# Side-chain choices in a minibinder for a Pseudomonas ABM domain protein

The target is an ABM domain-containing protein from Pseudomonas, and the sequence used may cover just one domain. Its binding site spans helices and strands, including the C-terminal stretch.

Target sequence: MLMQTHITVLDAPPGRCEELGGYLRDLLEPVRGLEGCVAFELHRDRQRWQLLGSWRSNADLDRYFHAPLLQEVLDSAWRSGAIQHLESRAA

Starting minibinder, 92 residues: MTEEEIVKILVGQVKKVHEKMLGTTDAGILKELIKEVLEIFKKLRQYRAIRARWISMIIMTEYAISKFLKGQITPEEFVEAIRSIYNDYLKN

Structure prediction before any mutation:
């Protein structure tokens, strides 16, 4: 089984790192419950957050990318200004 | 010009770069196009008017780019990922 690991890196504006963290923590339990999710973790490095997800297949990861909860959380955080920078990469 | 109008223009530019990517499997050309699309993504991130639909498109494109640049997928596999993203978000 070849797992797919996806990393989202997010930076908050100065002074809003914990606010951004609040949005991101709302993803943890629901995403871990998605089919094919092997691991889903939230890590902080200084003023930067990282969401690390491991998925059983590309199809499982693709469903995560299209998940309404993910889109709602990102939209809310983005529209509130809590996200200064967002990028995505493979491990 | 409103942020919504600016976002629409920039998404149009992303669409054209994706279309160019679909026309080749040359790794050198693809890497040049990747530089172009990443610069557009940098501009798009400046606007609060950007919606979750476009954020999702950016996330999926950057993931595919990352796998390609790391040698985890072939140029052909990269183009197929770009085709899927194009069809879902950009084609209309």
């Amino acid at each position: 089984m070849l797992m797919q690991t996806h990393i989202t890196v997010l930076d908050a504006p100065p002074g809003r790192c914990e606010e951004l963290g609040g949005y991101l923590r709302d993803l943890l339990e629901p995403v871990r419950g998605l089919e094919g999710c092997v691991a889903f973790e939230l890590h902080r490095d200084r003023q930067r957050w990282q969401l690390l997800g491991s998925w059983r297949s590309n199809a499982d990861l693709d469903r995560y990318f299209h998940a309404p909860l993910l889109q709602e959380v990102l939209d809310s955080a983005w529209r509130s200004g809590a996200i200064q920078h967002l990028e995505s990469r493979a491990a | 010009m409103t942020e919504e109008e600016i976002v629409k223009i920039l998404v149009g530019q992303v669409k054209k770069v994706h279309e160019k990517m679909l026309g080749t499997t040359d790794a050198g050309i693809l890497k040049e196009l990747i530089k172009e699309v990443l610069e557009i993504f940098k501009k798009l991130r400046q606007y609060r008017a950007i919606r979750a639909r476009w954020i999702s498109m950016i996330i999926m494109t950057e993931y595919a780019i990352s796998k390609f640049l790391k040698g985890q997928i072939t140029p052909e596999e990269f183009v197929e990922a770009i085709r899927s993203i194009y069809n879902d978000y950009l084609k209309n």

All structures and outcomes here are computed predictions, untested by experiment. Each round mutates the binder and is compared with the best design so far, on which it is built.

## The binder's loop and third helix

Problem 1. What do R48K and S66T do to the starting design?

Solution. Predicted affinity decreases sharply, and neither is kept. Binder Thr66 retains serine's hydrogen bond to the backbone of target Ala90 but stops packing against that residue, perhaps because the added methyl group fits poorly. Binder Lys48, like the arginine before it, only grazes the target.

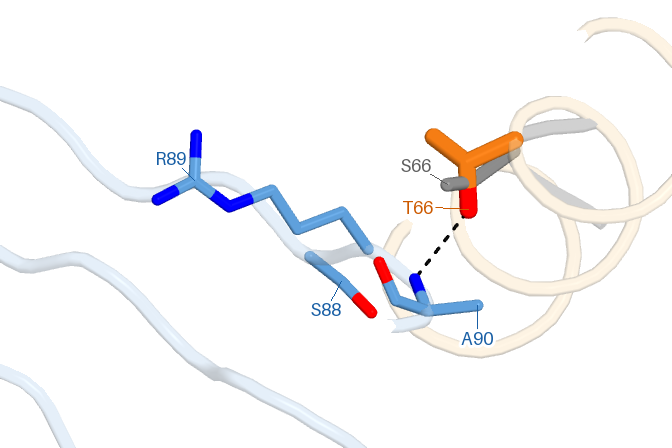
S66T beside target Ser88, Arg89 and Ala90, with the old side chain gray, the new one orange and target residues blue. Here and below, any dashes link polar atoms that lie close in one sampled model; the text goes by what most predictions agree on, which may be fewer bonds.

Problem 2. How does the design respond to R48M with I59Y?

Solution. The pair is predicted to be strongly deleterious and is dropped. Binder Ile59 sits against target Phe65, Leu86 and Ser88. Tyrosine keeps these neighbors, reaches target His6 and Leu70, and hydrogen-bonds to target Thr8 and Tyr64, while binder Met48 meets target Arg79. The bulky ring may shift the helix, since binder Tyr63 and Lys70 both lose contacts.

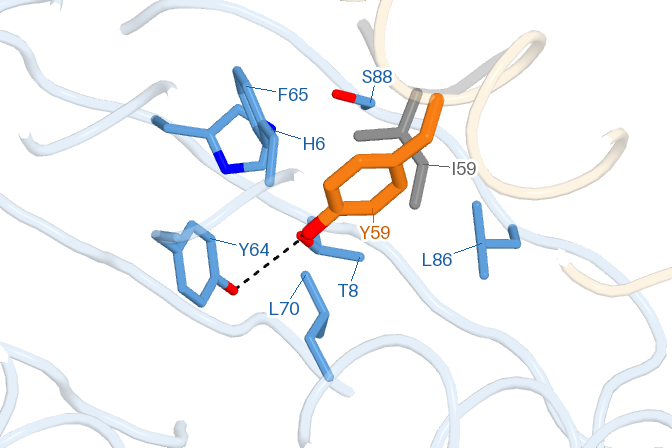
I59Y among target His6, Thr8, Tyr64, Phe65, Leu70, Leu86 and Ser88.

Problem 3. What follows from combining E62Y and Y63T?

Solution. Predicted affinity is far lower, so the starting design stays. Originally, binder Glu62 bonds to the backbone of target Ser88, and binder Tyr63 nestles among target His6, Leu61, Phe65, Arg89 and Ala90. The variant cannot be placed reliably on the target, so loss of the ring at position 63 is only a plausible cause.

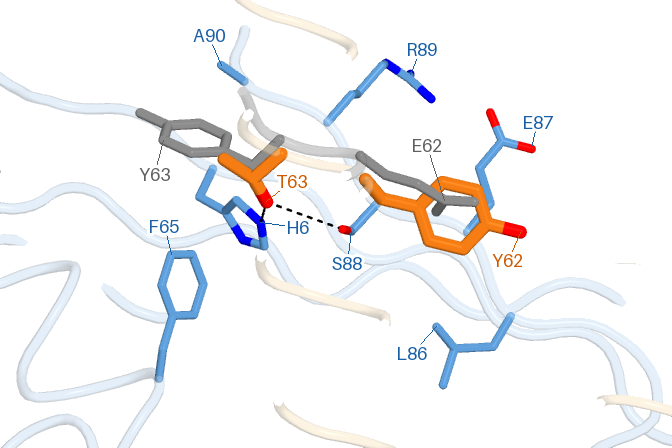
Y63T and E62Y with target His6, Phe65 and Leu86 through Ala90.

Problem 4. How do R48I, Y63H and K67H fare together?

Solution. The combination is computed to be highly unfavorable and is set aside. Binder His63 hydrogen-bonds to target His6 but gives up tyrosine's contacts with target Gln4 and Arg89. Binder His67 now bonds to that glutamine, and binder Ile48 leans on target Arg79. These gains may not compensate for a smaller, more polar ring at position 63.

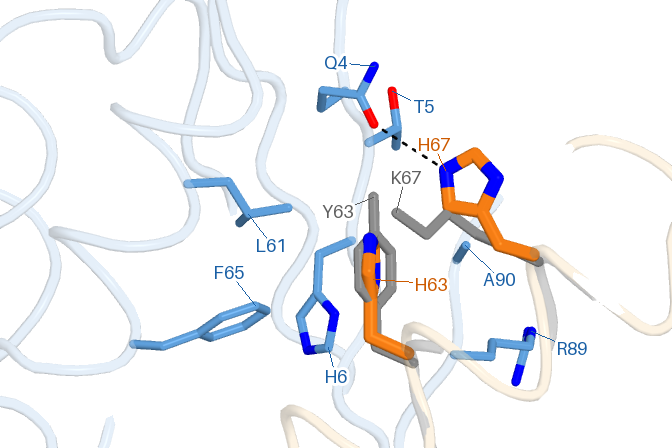
Y63H and K67H near target Gln4, His6, Leu61, Phe65, Arg89 and Ala90.

Problem 5. What is the effect of Y63W alone?

Solution. It is predicted to be very harmful, and tyrosine stays. Tryptophan keeps much of the packing and bonds to the backbone of target Thr5, but loses target Phe65 and the bond to target Gln4. The pocket appears to select for ring shape as well as aromatic character.

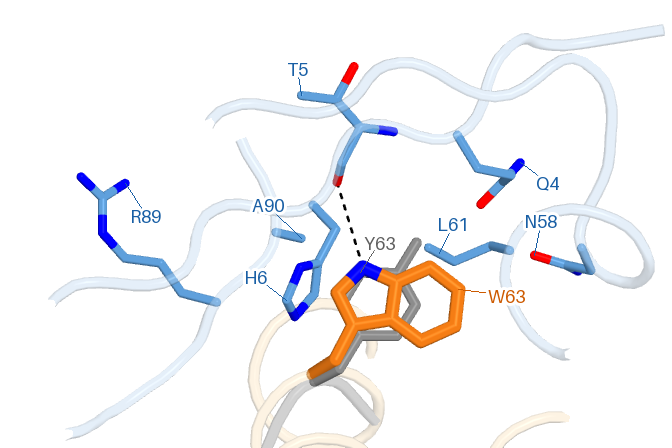
Y63W with target Gln4, Thr5, His6, Leu61, Arg89 and Ala90.

Problem 6. How does R48P affect the design?

Solution. It is predicted to be neutral and is not adopted. Proline, like arginine, merely brushes target Trp78 and Arg79. Binder Tyr63 loses its bond to target Gln4, which suggests that this bond is dispensable. The tolerance at position 48 also hints that the accompanying mutations drive the losses in rounds 1, 2 and 4.

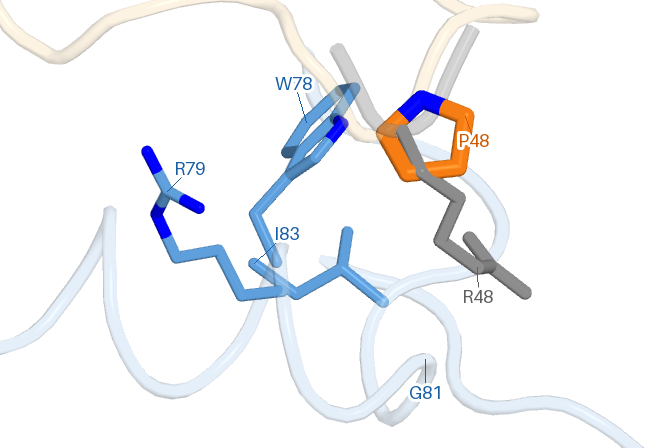
R48P beside target Trp78, Arg79, Gly81 and Ile83.

## The target's helical face and C-terminal strand

Problem 7. What happens with S56I?

Solution. Predicted affinity increases, making this the best design so far. Binder Ser56 hydrogen-bonds to target Gln71, whereas isoleucine rests against target Phe65 and Leu70. Covering these hydrophobic side chains is probably worth more than a polar bond for which water can compete. Binder Arg48 also gains a bond to the backbone of target Trp78.

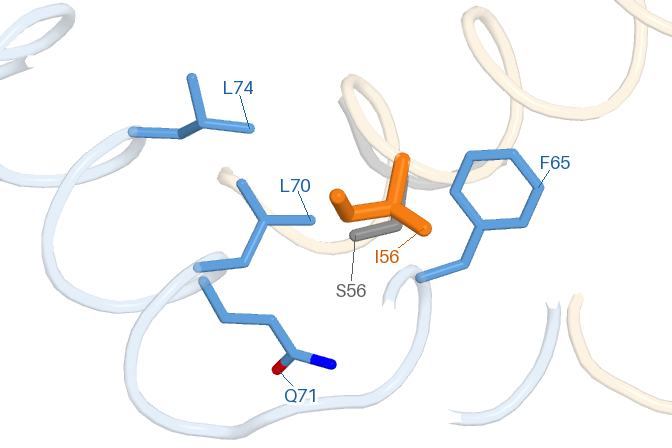
S56I with target Phe65, Leu70, Gln71 and Leu74.

Problem 8. With binder Ile56 in place, what do M60W and E62T do?

Solution. Predicted affinity is much lower, and both are discarded. Binder Trp60 keeps methionine's contacts with target Phe65 and His66 and adds target Asp62, but binder Tyr89 loses its bond to that histidine, possibly through crowding. Binder Thr62 still bonds to target Ser88, though no longer to its backbone. Either mutation could be responsible.

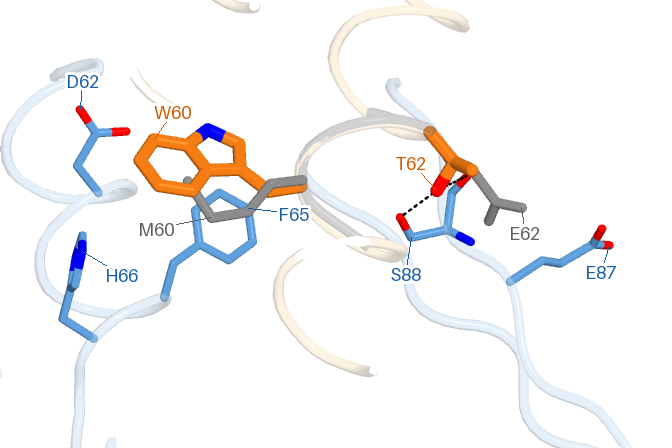
M60W and E62T near target Asp62, Phe65, His66, Glu87 and Ser88.

Problem 9. What is the outcome of S66Y plus K67T?

Solution. They are predicted to be severely deleterious and are not retained. Binder Tyr66 lies against target Ser88, abandoning serine's packing with target Arg89 and Ala90 and its bond to the latter's backbone. Binder Tyr63 also loses target Phe65 and Arg89. Binder position 67 hardly reaches the target in either form, so bulk at position 66 is the likelier cause.

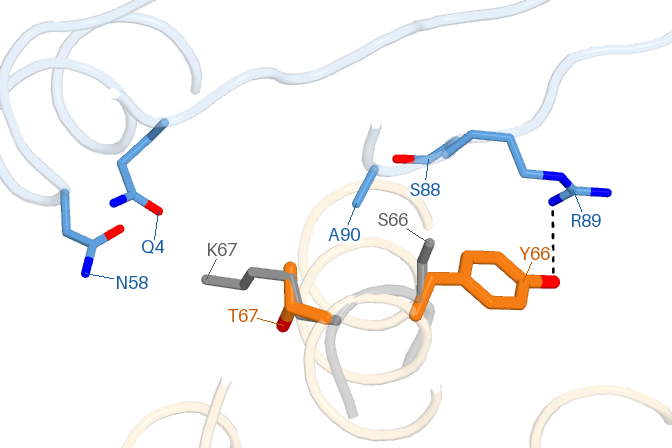
S66Y and K67T with target Gln4, Asn58, Ser88, Arg89 and Ala90.

Problem 10. How does a variant carrying M60S, Y63T and K70V compare?

Solution. Predicted affinity decreases steeply, leaving the S56I design in place. All three binder side chains shrink: Ser60 scarcely reaches target Phe65, Thr63 loses target Leu61, Arg89 and Ala90, and Val70 makes no lasting contact. New bonds to target His6 and Asn58 apparently cannot replace so much packing.

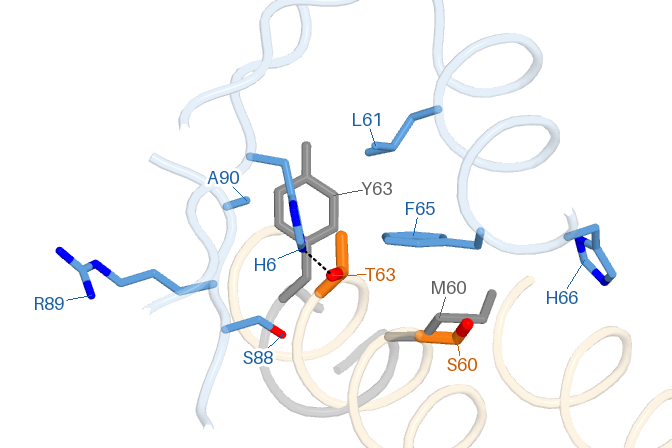
Y63T and M60S among target His6, Leu61, Phe65, His66, Arg89 and Ala90.

## Around target Trp78 and along the neighboring strand

Problem 11. What results from R45D with I50L?

Solution. The pair is predicted to be beneficial, and both carry forward. Binder Asp45 gives up arginine's contacts with target Trp78 and Leu86 but gains a hydrogen bond to target His85, for which a carboxylate may be a better partner. Binder Leu50 covers target Trp78 as isoleucine does, and the backbone of binder Ala52 gains a bond to target Asp75. The credit cannot be assigned to either mutation alone.

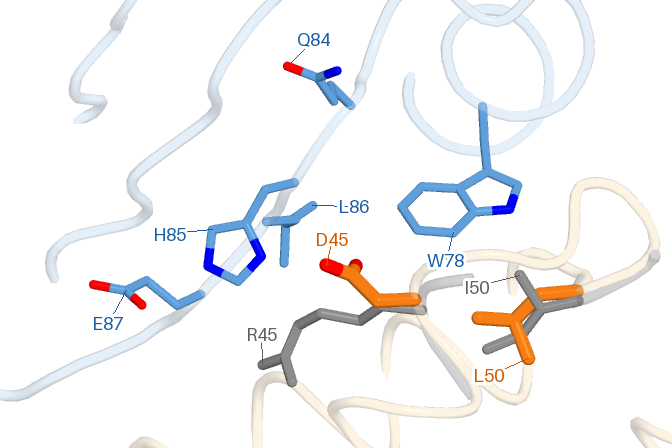
R45D and I50L beside target Trp78, His85 and Leu86.

Problem 12. What do Y63S and S66F do to this design?

Solution. They are computed to be strongly unfavorable and are rejected. Binder Ser63 only skims the pocket that tyrosine fills. Binder Phe66 lies along target Ser88 through Ala90 but lacks serine's hydrogen bond to the backbone there. A ring one helical turn away seems no substitute for one inside the pocket.

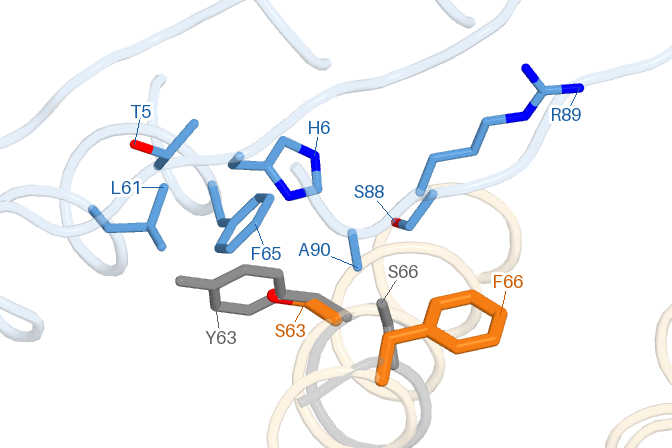
Y63S and S66F with target His6, Leu61, Phe65 and Ser88 through Ala90.

Problem 13. How does E62Y behave on its own?

Solution. It is predicted to be harmless but offers no gain, so glutamate stays. Tyrosine maintains packing with target Glu87 and Ser88 while losing the bond to the Ser88 backbone. Although the background differs, this points to Y63T as the main liability in round 3.

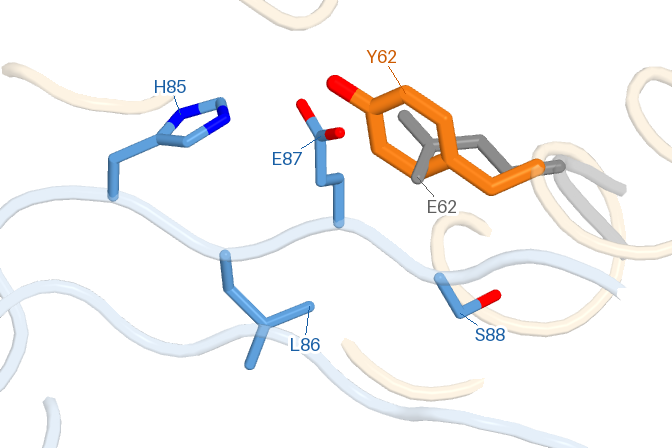
E62Y alongside target His85, Leu86, Glu87 and Ser88.

Problem 14. What is the combined effect of A52K, E62Q and K70R?

Solution. Predicted affinity is about the same, and none is adopted. Binder Gln62 reproduces glutamate's contacts, suggesting that the charge is unnecessary. Binder Lys52 keeps target Asp75 but loses target Gln71. Binder Arg70 still rests on target Ala90 and Ala91, although its positive charge lies near target Arg89.

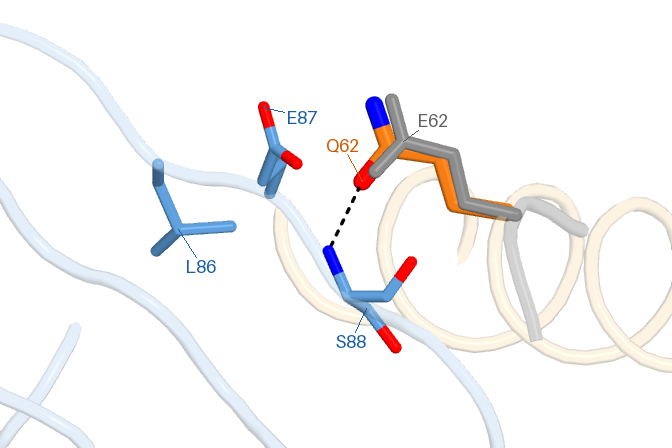
E62Q next to target Leu86, Glu87 and Ser88.

Problem 15. How do R48W and A52R fare?

Solution. Predicted affinity is lower, so neither is kept. Binder Trp48 contacts target Trp78 and Gln84 but lacks arginine's side-chain bonds to the backbones of target Trp78 and Ile83. Binder Arg52 loses target Asp75, and binder Tyr47 loses its backbone bond to target Trp78. Disruption of this polar network may outweigh the added packing.

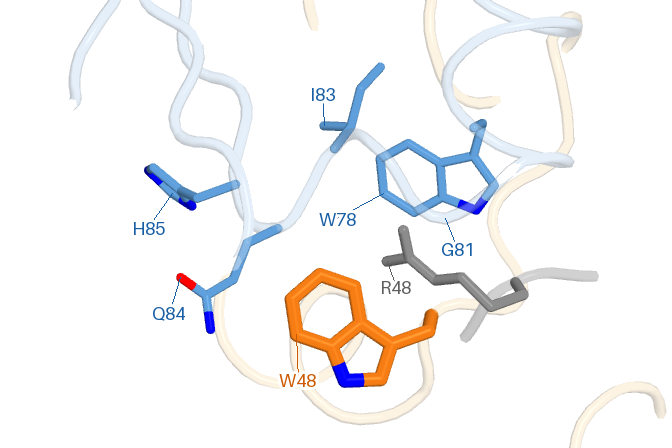
R48W near target Trp78, Gly81, Ile83 and Gln84.

Problem 16. What comes of D45E, A52G and R53I?

Solution. The set is predicted to be helpful, and all three are kept. Binder Glu45 preserves the bond to target His85 and, with its extra methylene, also reaches target Trp78 and the backbone of target Leu86. Binder Gly52 sheds alanine's packing but keeps its backbone bond to target Asp75, while binder Ile53 just grazes target Gln71. Glutamate's reach is a reasonable explanation, though no variant isolates it.

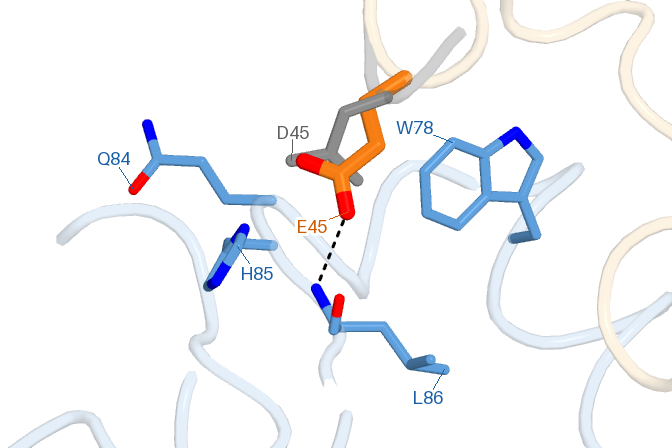
D45E with target Trp78, Gln84, His85 and Leu86.

## The whole interface

The best design overall comes from round 16. It differs from the start by R45E, I50L, A52G, R53I and S56I, with far higher predicted affinity and a confidently modelled interface.

Final sequence: MTEEEIVKILVGQVKKVHEKMLGTTDAGILKELIKEVLEIFKKLEQYRALRGIWIIMIIMTEYAISKFLKGQITPEEFVEAIRSIYNDYLKN

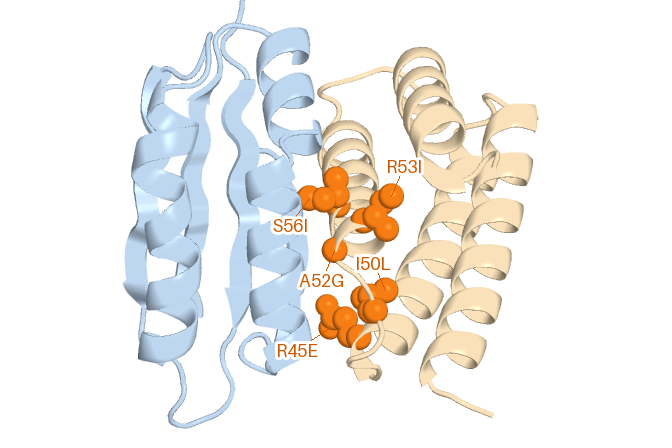
The final complex, with the target pale blue, the binder pale orange and side chains that differ from the start as orange spheres.

The predictions favor a closely fitted hydrophobic face on the binder's third helix. Binder Ile55, Ile56, Ile59 and Met60 cover a surface that includes target Phe65, Leu70, Leu74 and Trp78. Binder Tyr63 fills the pocket beside target His6 and Leu61, and the small binder Ser66 bonds to the backbone of target Ala90.

Around target Trp78 and His85, the favored binder combines Glu45, an aliphatic residue at position 50 and a backbone bond from position 52 to target Asp75. Other binder positions allow some freedom: 62 accepts glutamine or tyrosine, and 48 accepts proline in the starting design.

The predictions argue against replacing binder Tyr63 or enlarging binder Ser66. They also disfavor large aromatics at binder positions 59 and 60, although the evidence for these and for position 66 comes only from combined mutations. Extra contacts appear to be a poor trade when they unsettle the existing fit.